# Mutating a nanobody against a MerR-type helix-turn-helix protein

The target is an HTH MerR-type domain-containing protein from Xanthomonadaceae, and the sequence used may be just one domain of it.

Target sequence: MKIGQLARAVGCNAQSIRHYESLGLLPPSQRTPTGHRRYGEEDLARLLRVRRARRQGLSLTEIRALLWTEAAPAGDDGQG

The site includes a helical stretch with Thr61, Glu62, Arg64, Ala65, Leu66, Trp68 and Thr69, preceded by loop residues Leu58 and Ser59. A second patch holds helical Ser22 and Leu23, followed by Gly24 in a loop. The binder is a 122-residue nanobody (VHH).

Starting binder: QVQLQESGGGSVQPGGSLTLSCAASGYISSDAVKGWFRQAPGKENEGVAAIVVGSGFATYADSVKGRFTISRDNAKDTVYLRMNSLKPEDTAIYYCASQQYDDDLGHAVMYWGQGTQVTVSS

The predicted pose of the binder on its target:
Amino acid sequence: MKIGQLARAVGCNAQSIRHYESLGLLPPSQRTPTGHRRYGEEDLARLLRVRRARRQGLSLTEIRALLWTEAAPAGDDGQG
Amino acid sequence: QVQLQESGGGSVQPGGSLTLSCAASGYISSDAVKGWFRQAPGKENEGVAAIVVGSGFATYADSVKGRFTISRDNAKDTVYLRMNSLKPEDTAIYYCASQQYDDDLGHAVMYWGQGTQVTVSS
Repeated sequence: MKIGQLARAVGCNAQSIRHYESLGLLPPSQRTPTGHRRYGEEDLARLLRVRRARRQGLSLTEIRALLWTEAAPAGDDGQG
Repeated sequence: QVQLQESGGGSVQPGGSLTLSCAASGYISSDAVKGWFRQAPGKENEGVAAIVVGSGFATYADSVKGRFTISRDNAKDTVYLRMNSLKPEDTAIYYCASQQYDDDLGHAVMYWGQGTQVTVSS
């Protein structure tokens, strides 16, 4: 999906997505063969976890640490 | 630039323990996240444990929670991974890593160690 579709699905704007990328909150190197950034199911699941963790009061740095040890989404938590 | 040096890998029997160390040289921001990834044969990299350098906030993969403990010694720029109750499925190359924002590049950068082998078998 494109950045605008991802932003709408998360409930934020594209500027926030790019900011999260710069801070390392998205996994590195998800690019098309043409070098354009494209986002998949894994990126959406990660950003929804970021949103949940922020609502719980975690700093962005603490969330970066949490995402380090996050298992790849297997669809088991997507039932919300 | 940041350079990472792992040590402490080796072979142990199931139920055994090892402690990995990762010494860093170069600038480490208090905002850095340091920790460990591992790669078992035929599998993708898995984040094992991470710690925020400044605050000490630590997190673990579910597969190691309760068995592994990450800690840091900021005076030595070193992180430790104490691994207890080791299982054959913990066999992997363990990579130390550090992630911090680079003002010149305008984004976070990940630095990697060379990896250290951990083998758990009878």

Numbering runs sequentially along each chain, with no antibody scheme. All structures and binding effects here are predicted by computation, not measured in a laboratory. Each trial mutates the best design so far, called the parent.

## Trial 1: M110I

Problem: Say we engineer M110I into the binder's CDR3. Gain, loss, or no real change in predicted binding?

Solution: No real change. Met110 rests against the target's Trp68, whereas the shorter, branched isoleucine makes no lasting contact. The binder's Gln99 also loses its backbone hydrogen bond to the target's Arg64. Both contacts appear dispensable here, and the parent stays.

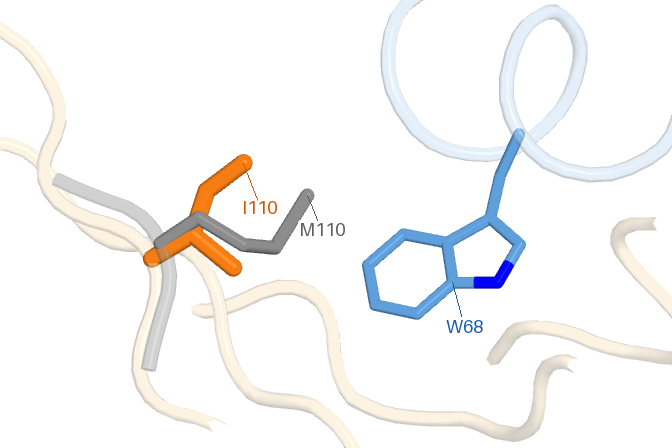
M110I beside Trp68, with the old side chain gray, the new one orange and the target blue. In every panel, a dashed line is a polar contact in that particular model; the description keeps to bonds found in a majority of the models.

## Trial 2: G106V and H107D

Problem: Following G106V and H107D in CDR3, how does the binder compare with the parent?

Solution: It is predicted to bind worse. In the parent, Gly106 grazes the target's Ser22 and His107 leans on it. The variant cannot be placed reliably. Valine may restrict the loop, or aspartate may be repelled by the target's nearby Glu21. Neither mutation is kept.

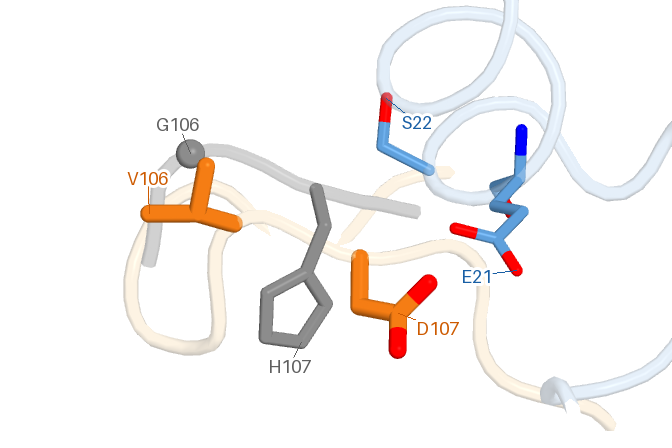
H107D and G106V with the target's Glu21 and Ser22.

## Trial 3: V52A

Problem: What happens to binding if we go with V52A in CDR2?

Solution: The prediction is roughly unchanged. Val52 touches the target's Thr61 and Glu62, while the smaller alanine reaches only Glu62. A new hydrogen bond from the binder's Ser55 to Glu62 may compensate. The parent stays.

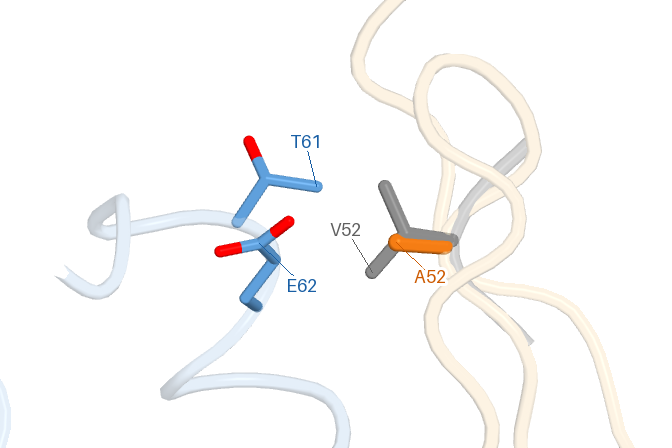
V52A with the target's Thr61 and Glu62, the old binder overlaid on the new pose.

## Trial 4: H107R

Problem: Does H107R in CDR3 weaken or strengthen the binder's grip?

Solution: Neither; the predicted grip is essentially unchanged. Arginine lies against the target's Ser22 just as histidine does, and its positive charge finds no new partner. This contact apparently does not require a ring. We keep His107.

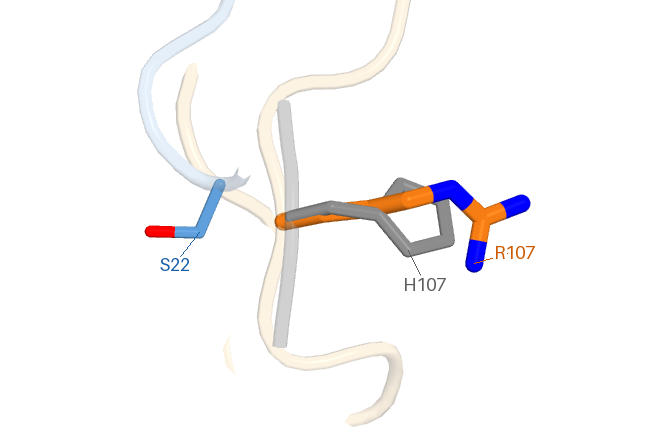
H107R with the target's Ser22, the old binder overlaid on the new pose.

## Trial 5: V33N

Problem: Does V33N in CDR1 make this a weaker binder?

Solution: Not weaker; predicted to be stronger, in fact. Val33 nestles against the target's Arg64, Ala65 and Trp68. Asparagine preserves that packing and adds a hydrogen bond to Arg64. The binder's Gln99 also begins to contact and hydrogen-bond with Trp68.

The likely lesson is that a similarly sized amide fills the same space while offering arginine a polar partner. This variant becomes the parent.

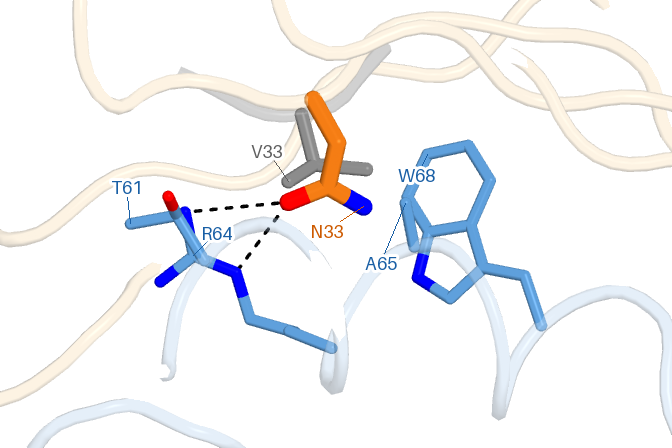
V33N among the target's Thr61, Arg64, Ala65 and Trp68.

## Trial 6: G35E and F57Q

Problem: Say we introduce G35E in CDR1 and F57Q in CDR2. Gain, loss, or no real change?

Solution: A large predicted loss. In the parent, Gly35 brushes the target's Trp68 and Phe57 lies against its Glu62. The variant has no dependable placement. Glutamate may force bulk and charge against Trp68, while glutamine gives up a broad aromatic face. Either could be responsible, and both are discarded.

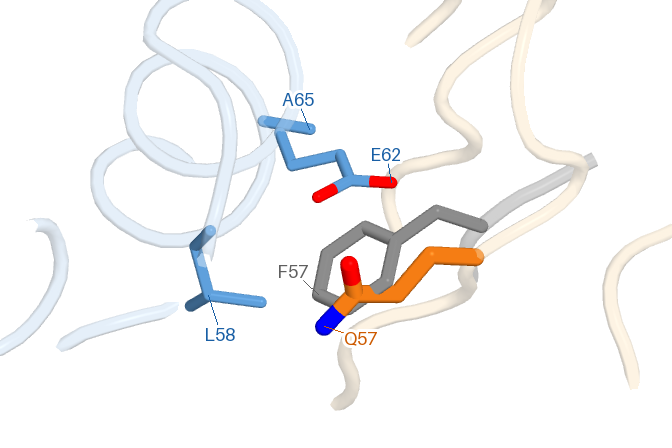
F57Q with the target's Leu58, Glu62 and Ala65, the variant overlaid on the earlier pose.

## Trial 7: D31Y, F57Y and Q99W

Problem: With D31Y, F57Y and Q99W, one in each CDR, how does the binder compare with the parent?

Solution: It is predicted to bind far worse. The parent's Asp31 contacts the target's Thr61, Phe57 meets Glu62, and Gln99 hydrogen-bonds to Trp68. Both Asp31 and Gln99 also bond to Arg64 through backbone hydrogen bonds. No trustworthy pose emerges for the variant. Large rings at 31 and 99 may crowd this polar network, though no mutation is isolated. The parent stays.

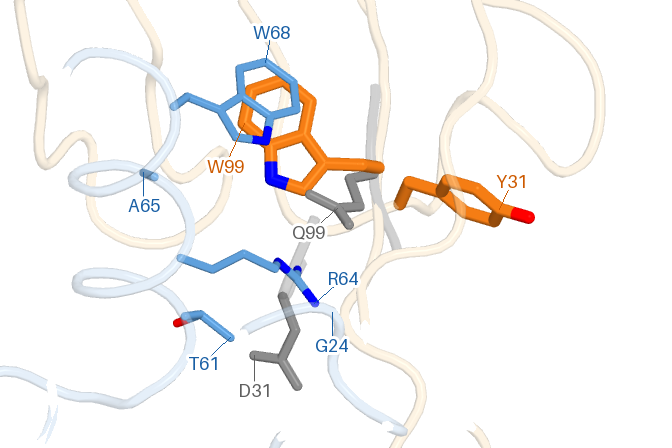
Q99W and D31Y with the target's Gly24, Thr61, Arg64, Ala65 and Trp68, the variant overlaid on the earlier pose.

## Trial 8: N33V, H107G and A108V

Problem: What happens if we combine N33V in CDR1 with H107G and A108V in CDR3?

Solution: Predicted binding gets much weaker. Val33 cannot make asparagine's hydrogen bond to the target's Arg64, and the binder's Gln99 loses its hold on Trp68. Gly107 only skims the target's Ser22. Val108 keeps alanine's backbone bond to Ser22 and contact with Leu23, and also reaches Gly24 and Arg64.

The binder even gains a salt bridge from Asp31 to Arg64, and hydrogen bonds from Asp31 to Thr61 and Trp36 to Trp68. New contacts evidently need not make up for lost ones. The parent stays.

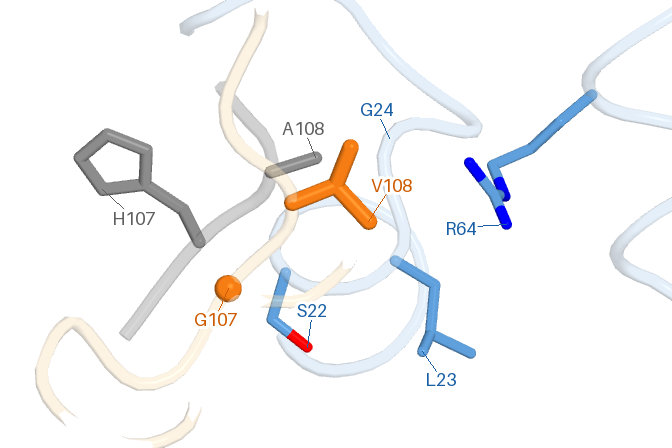
A108V and H107G with the target's Ser22, Leu23, Gly24 and Arg64.

## Trial 9: A108Q

Problem: Does A108Q in CDR3 weaken or strengthen the grip?

Solution: It greatly weakens the predicted grip. Ala108 makes a backbone-to-backbone hydrogen bond with the target's Ser22 and tucks its methyl against Leu23. With glutamine, the binder finds no convincing placement. This single mutation suggests that so close an approach leaves little room for a longer side chain. Alanine stays.

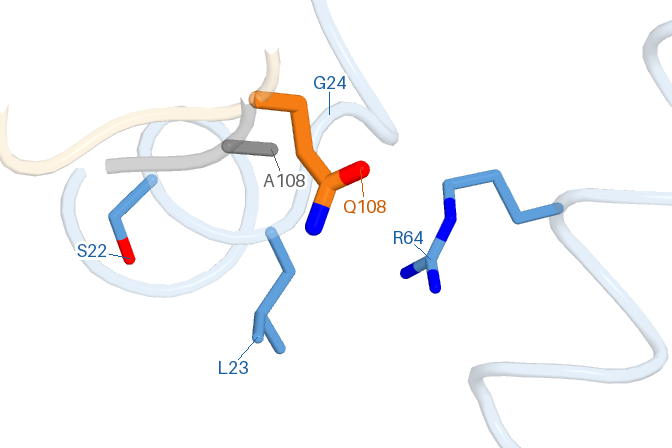
A108Q with the target's Ser22, Leu23, Gly24 and Arg64.

## Trial 10: G35A, S55T and Y101F

Problem: Do G35A, S55T and Y101F, one in each CDR, make this a weaker binder?

Solution: Yes, a weaker one by prediction. Ala35 presses on the target's Trp68, which glycine only brushes. Thr55 remains marginal to Glu62, and Phe101 keeps tyrosine's contact with Ser22.

Elsewhere, the binder's Asn33 gains a hydrogen bond to the backbone of Thr61, but packing is lost between Asn33 and Arg64, Asp31 and Thr61, and Ala50 and Trp68. The added methyl at 35 may nudge the target's helix, though it is not tested alone. The parent stays.

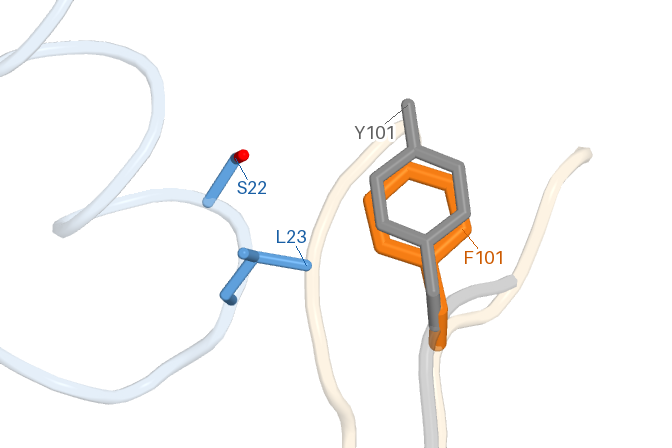
Y101F with the target's Ser22 and Leu23.

## Trial 11: K34M and T59P

Problem: Say we engineer in K34M in CDR1 and T59P in CDR2. Gain, loss, or no real change?

Solution: A predicted gain. Thr59 contacts the target's Ala65 and Leu66 and hydrogen-bonds to Thr69. Proline gives up that bond but fits its ring against all three, and the binder's Phe57 now reaches the target's Leu58. Met34, like lysine, hardly meets Trp68.

Proline plausibly suits this largely nonpolar patch, but methionine could be helping within the nanobody's fold. Both pass into the new parent.

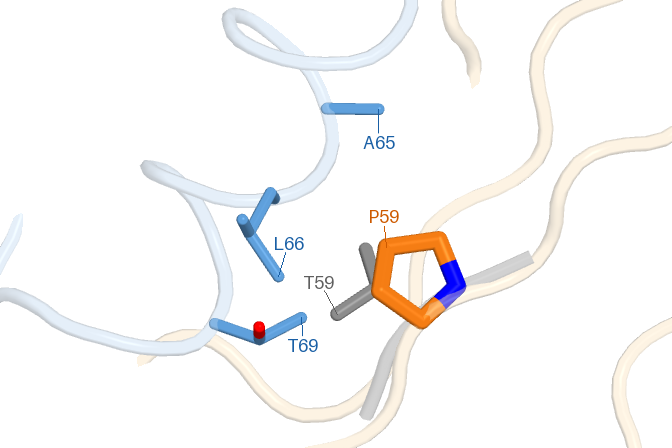
T59P with the target's Ala65, Leu66 and Thr69.

## Trial 12: S30D

Problem: Following S30D in CDR1, how does the binder compare with the parent?

Solution: It is predicted to bind comparably. Neither serine nor aspartate maintains contact with the target, so the added charge probably has little to act on. Ser30 stays.

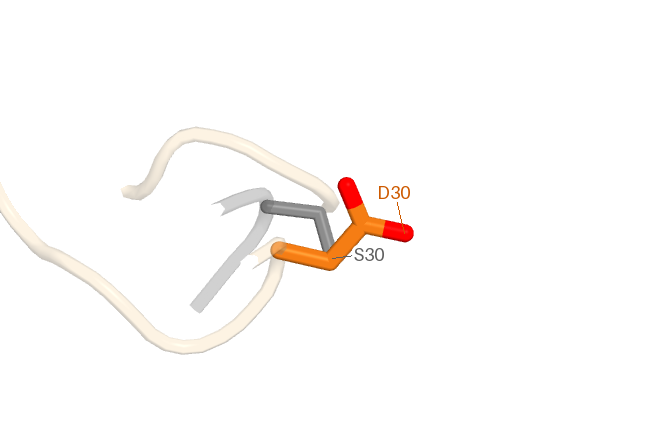
S30D, with no target residue near enough to be drawn.

## Trial 13: N33V and H107T

Problem: What happens if we go with N33V in CDR1 and H107T in CDR3?

Solution: Predicted binding falls sharply. Val33 retains the packing but forfeits the hydrogen bond to the target's Arg64. Thr107 only grazes the target's Glu21 and Ser22, and the binder's Asp31 slips off Thr61. Trial 5 gives reason to suspect the loss of asparagine, although shortening residue 107 may add to the cost. The parent stays.

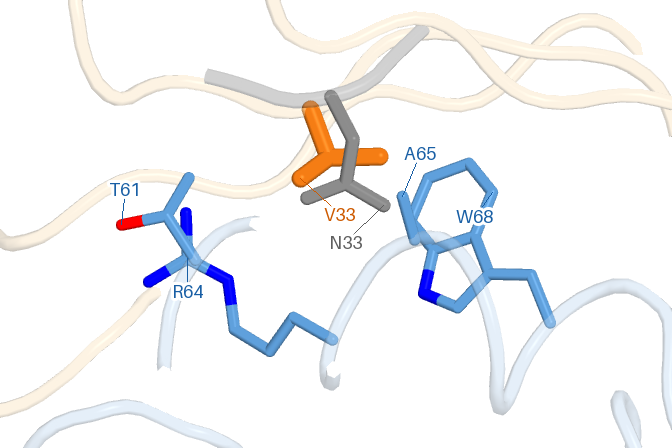
N33V among the target's Thr61, Arg64, Ala65 and Trp68.

## Trial 14: G35Y, S98T and A108M

Problem: Does G35Y in CDR1, with S98T and A108M in CDR3, weaken or strengthen the grip?

Solution: The predicted grip is far weaker. Tyr35 pushes against the target's Ala65 and Trp68, while Thr98 loses serine's faint touch on Trp68. Met108 preserves alanine's contacts and extends to Arg64.

The binder's Gln99 gains a hydrogen bond to Arg64, but Asn33 loses that arginine altogether and bonds to the backbone of Thr61, which Asp31 releases. Added bulk at 35 or 108 may be disturbing the fit. The parent stays.

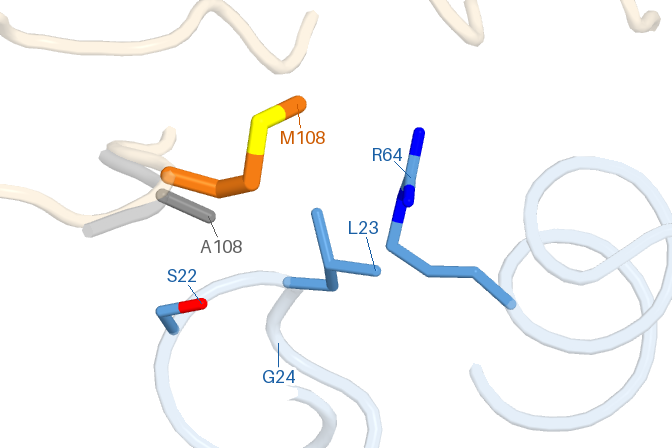
A108M with the target's Ser22, Leu23, Gly24 and Arg64.

## Trial 15: V52H, D103Y and D104S

Problem: Does V52H in CDR2, with D103Y and D104S in CDR3, make this a weaker binder?

Solution: No, the prediction is for a stronger one. In this parent, Val52 contacts only the target's Glu62. Histidine spans Thr61 and Glu62 and hydrogen-bonds to Thr61, while the binder's Phe57 picks up the target's Leu66.

Positions 103 and 104 make no persistent target contact before or after. His52 is therefore the likeliest contributor, but removing two negative charges could also matter. All three are carried forward.

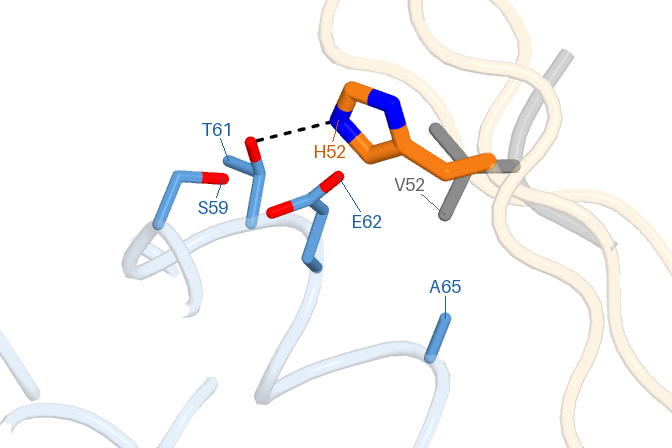
V52H with the target's Ser59, Thr61, Glu62 and Ala65.

## Trial 16: A32W and A97I

Problem: Say we introduce A32W in CDR1 and A97I in CDR3. Gain, loss, or no real change?

Solution: A large predicted loss. In the parent, Ala32 lightly touches the target's Arg64 and Ala97 sits against Trp68. The variant cannot be positioned with confidence. Either enlargement could obstruct the approach to the helix, and neither is kept.

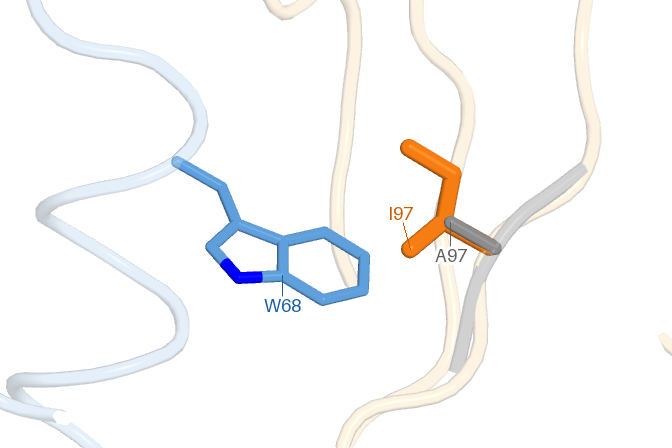
A97I with the target's Trp68, the variant overlaid on the earlier pose.

## The resulting design

The best design comes from trial 15 and carries V33N, K34M, V52H, T59P, D103Y and D104S. It is predicted to bind far better than the starting nanobody, with moderate confidence in the modelled interface.

Final binder: QVQLQESGGGSVQPGGSLTLSCAASGYISSDANMGWFRQAPGKENEGVAAIHVGSGFAPYADSVKGRFTISRDNAKDTVYLRMNSLKPEDTAIYYCASQQYDYSLGHAVMYWGQGTQVTVSS

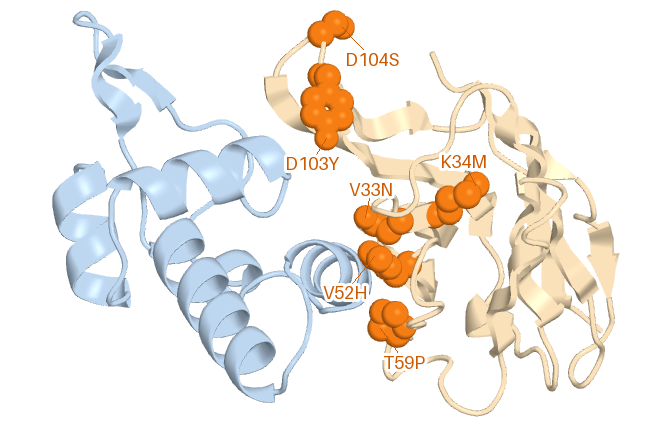
The whole final complex, with the target pale blue, the binder pale orange and side chains that differ from the start as orange spheres.

## What this target wants

The predictions favor compact polar partners for the target's Arg64 and Trp68. The binder's Asn33 has the clearest support, with Asp31 and Gln99 completing the network. Trp68 is also surrounded by the binder's Phe37, Ala50, Ala97 and Met110, of which the last appears replaceable.

In CDR2, the favored arrangement sets hydrogen-bonding His52 and Ser55 against the target's Thr61 and Glu62, and nonpolar Phe57 and Pro59 around its Leu66. His52 and Pro59 arrive with other mutations, so their individual value is inferred. At the target's Ser22 and Leu23, the predictions favor a small alanine at binder position 108, with histidine or arginine at 107.

They argue against valine at 33 and glutamine at 108. More tentatively, since the evidence comes from combined mutations, they discourage other bulk at 108, enlarging Gly35, Ala32 or Ala97, and large rings at 31 and 99. Extra contacts seem to help only when the existing fit survives.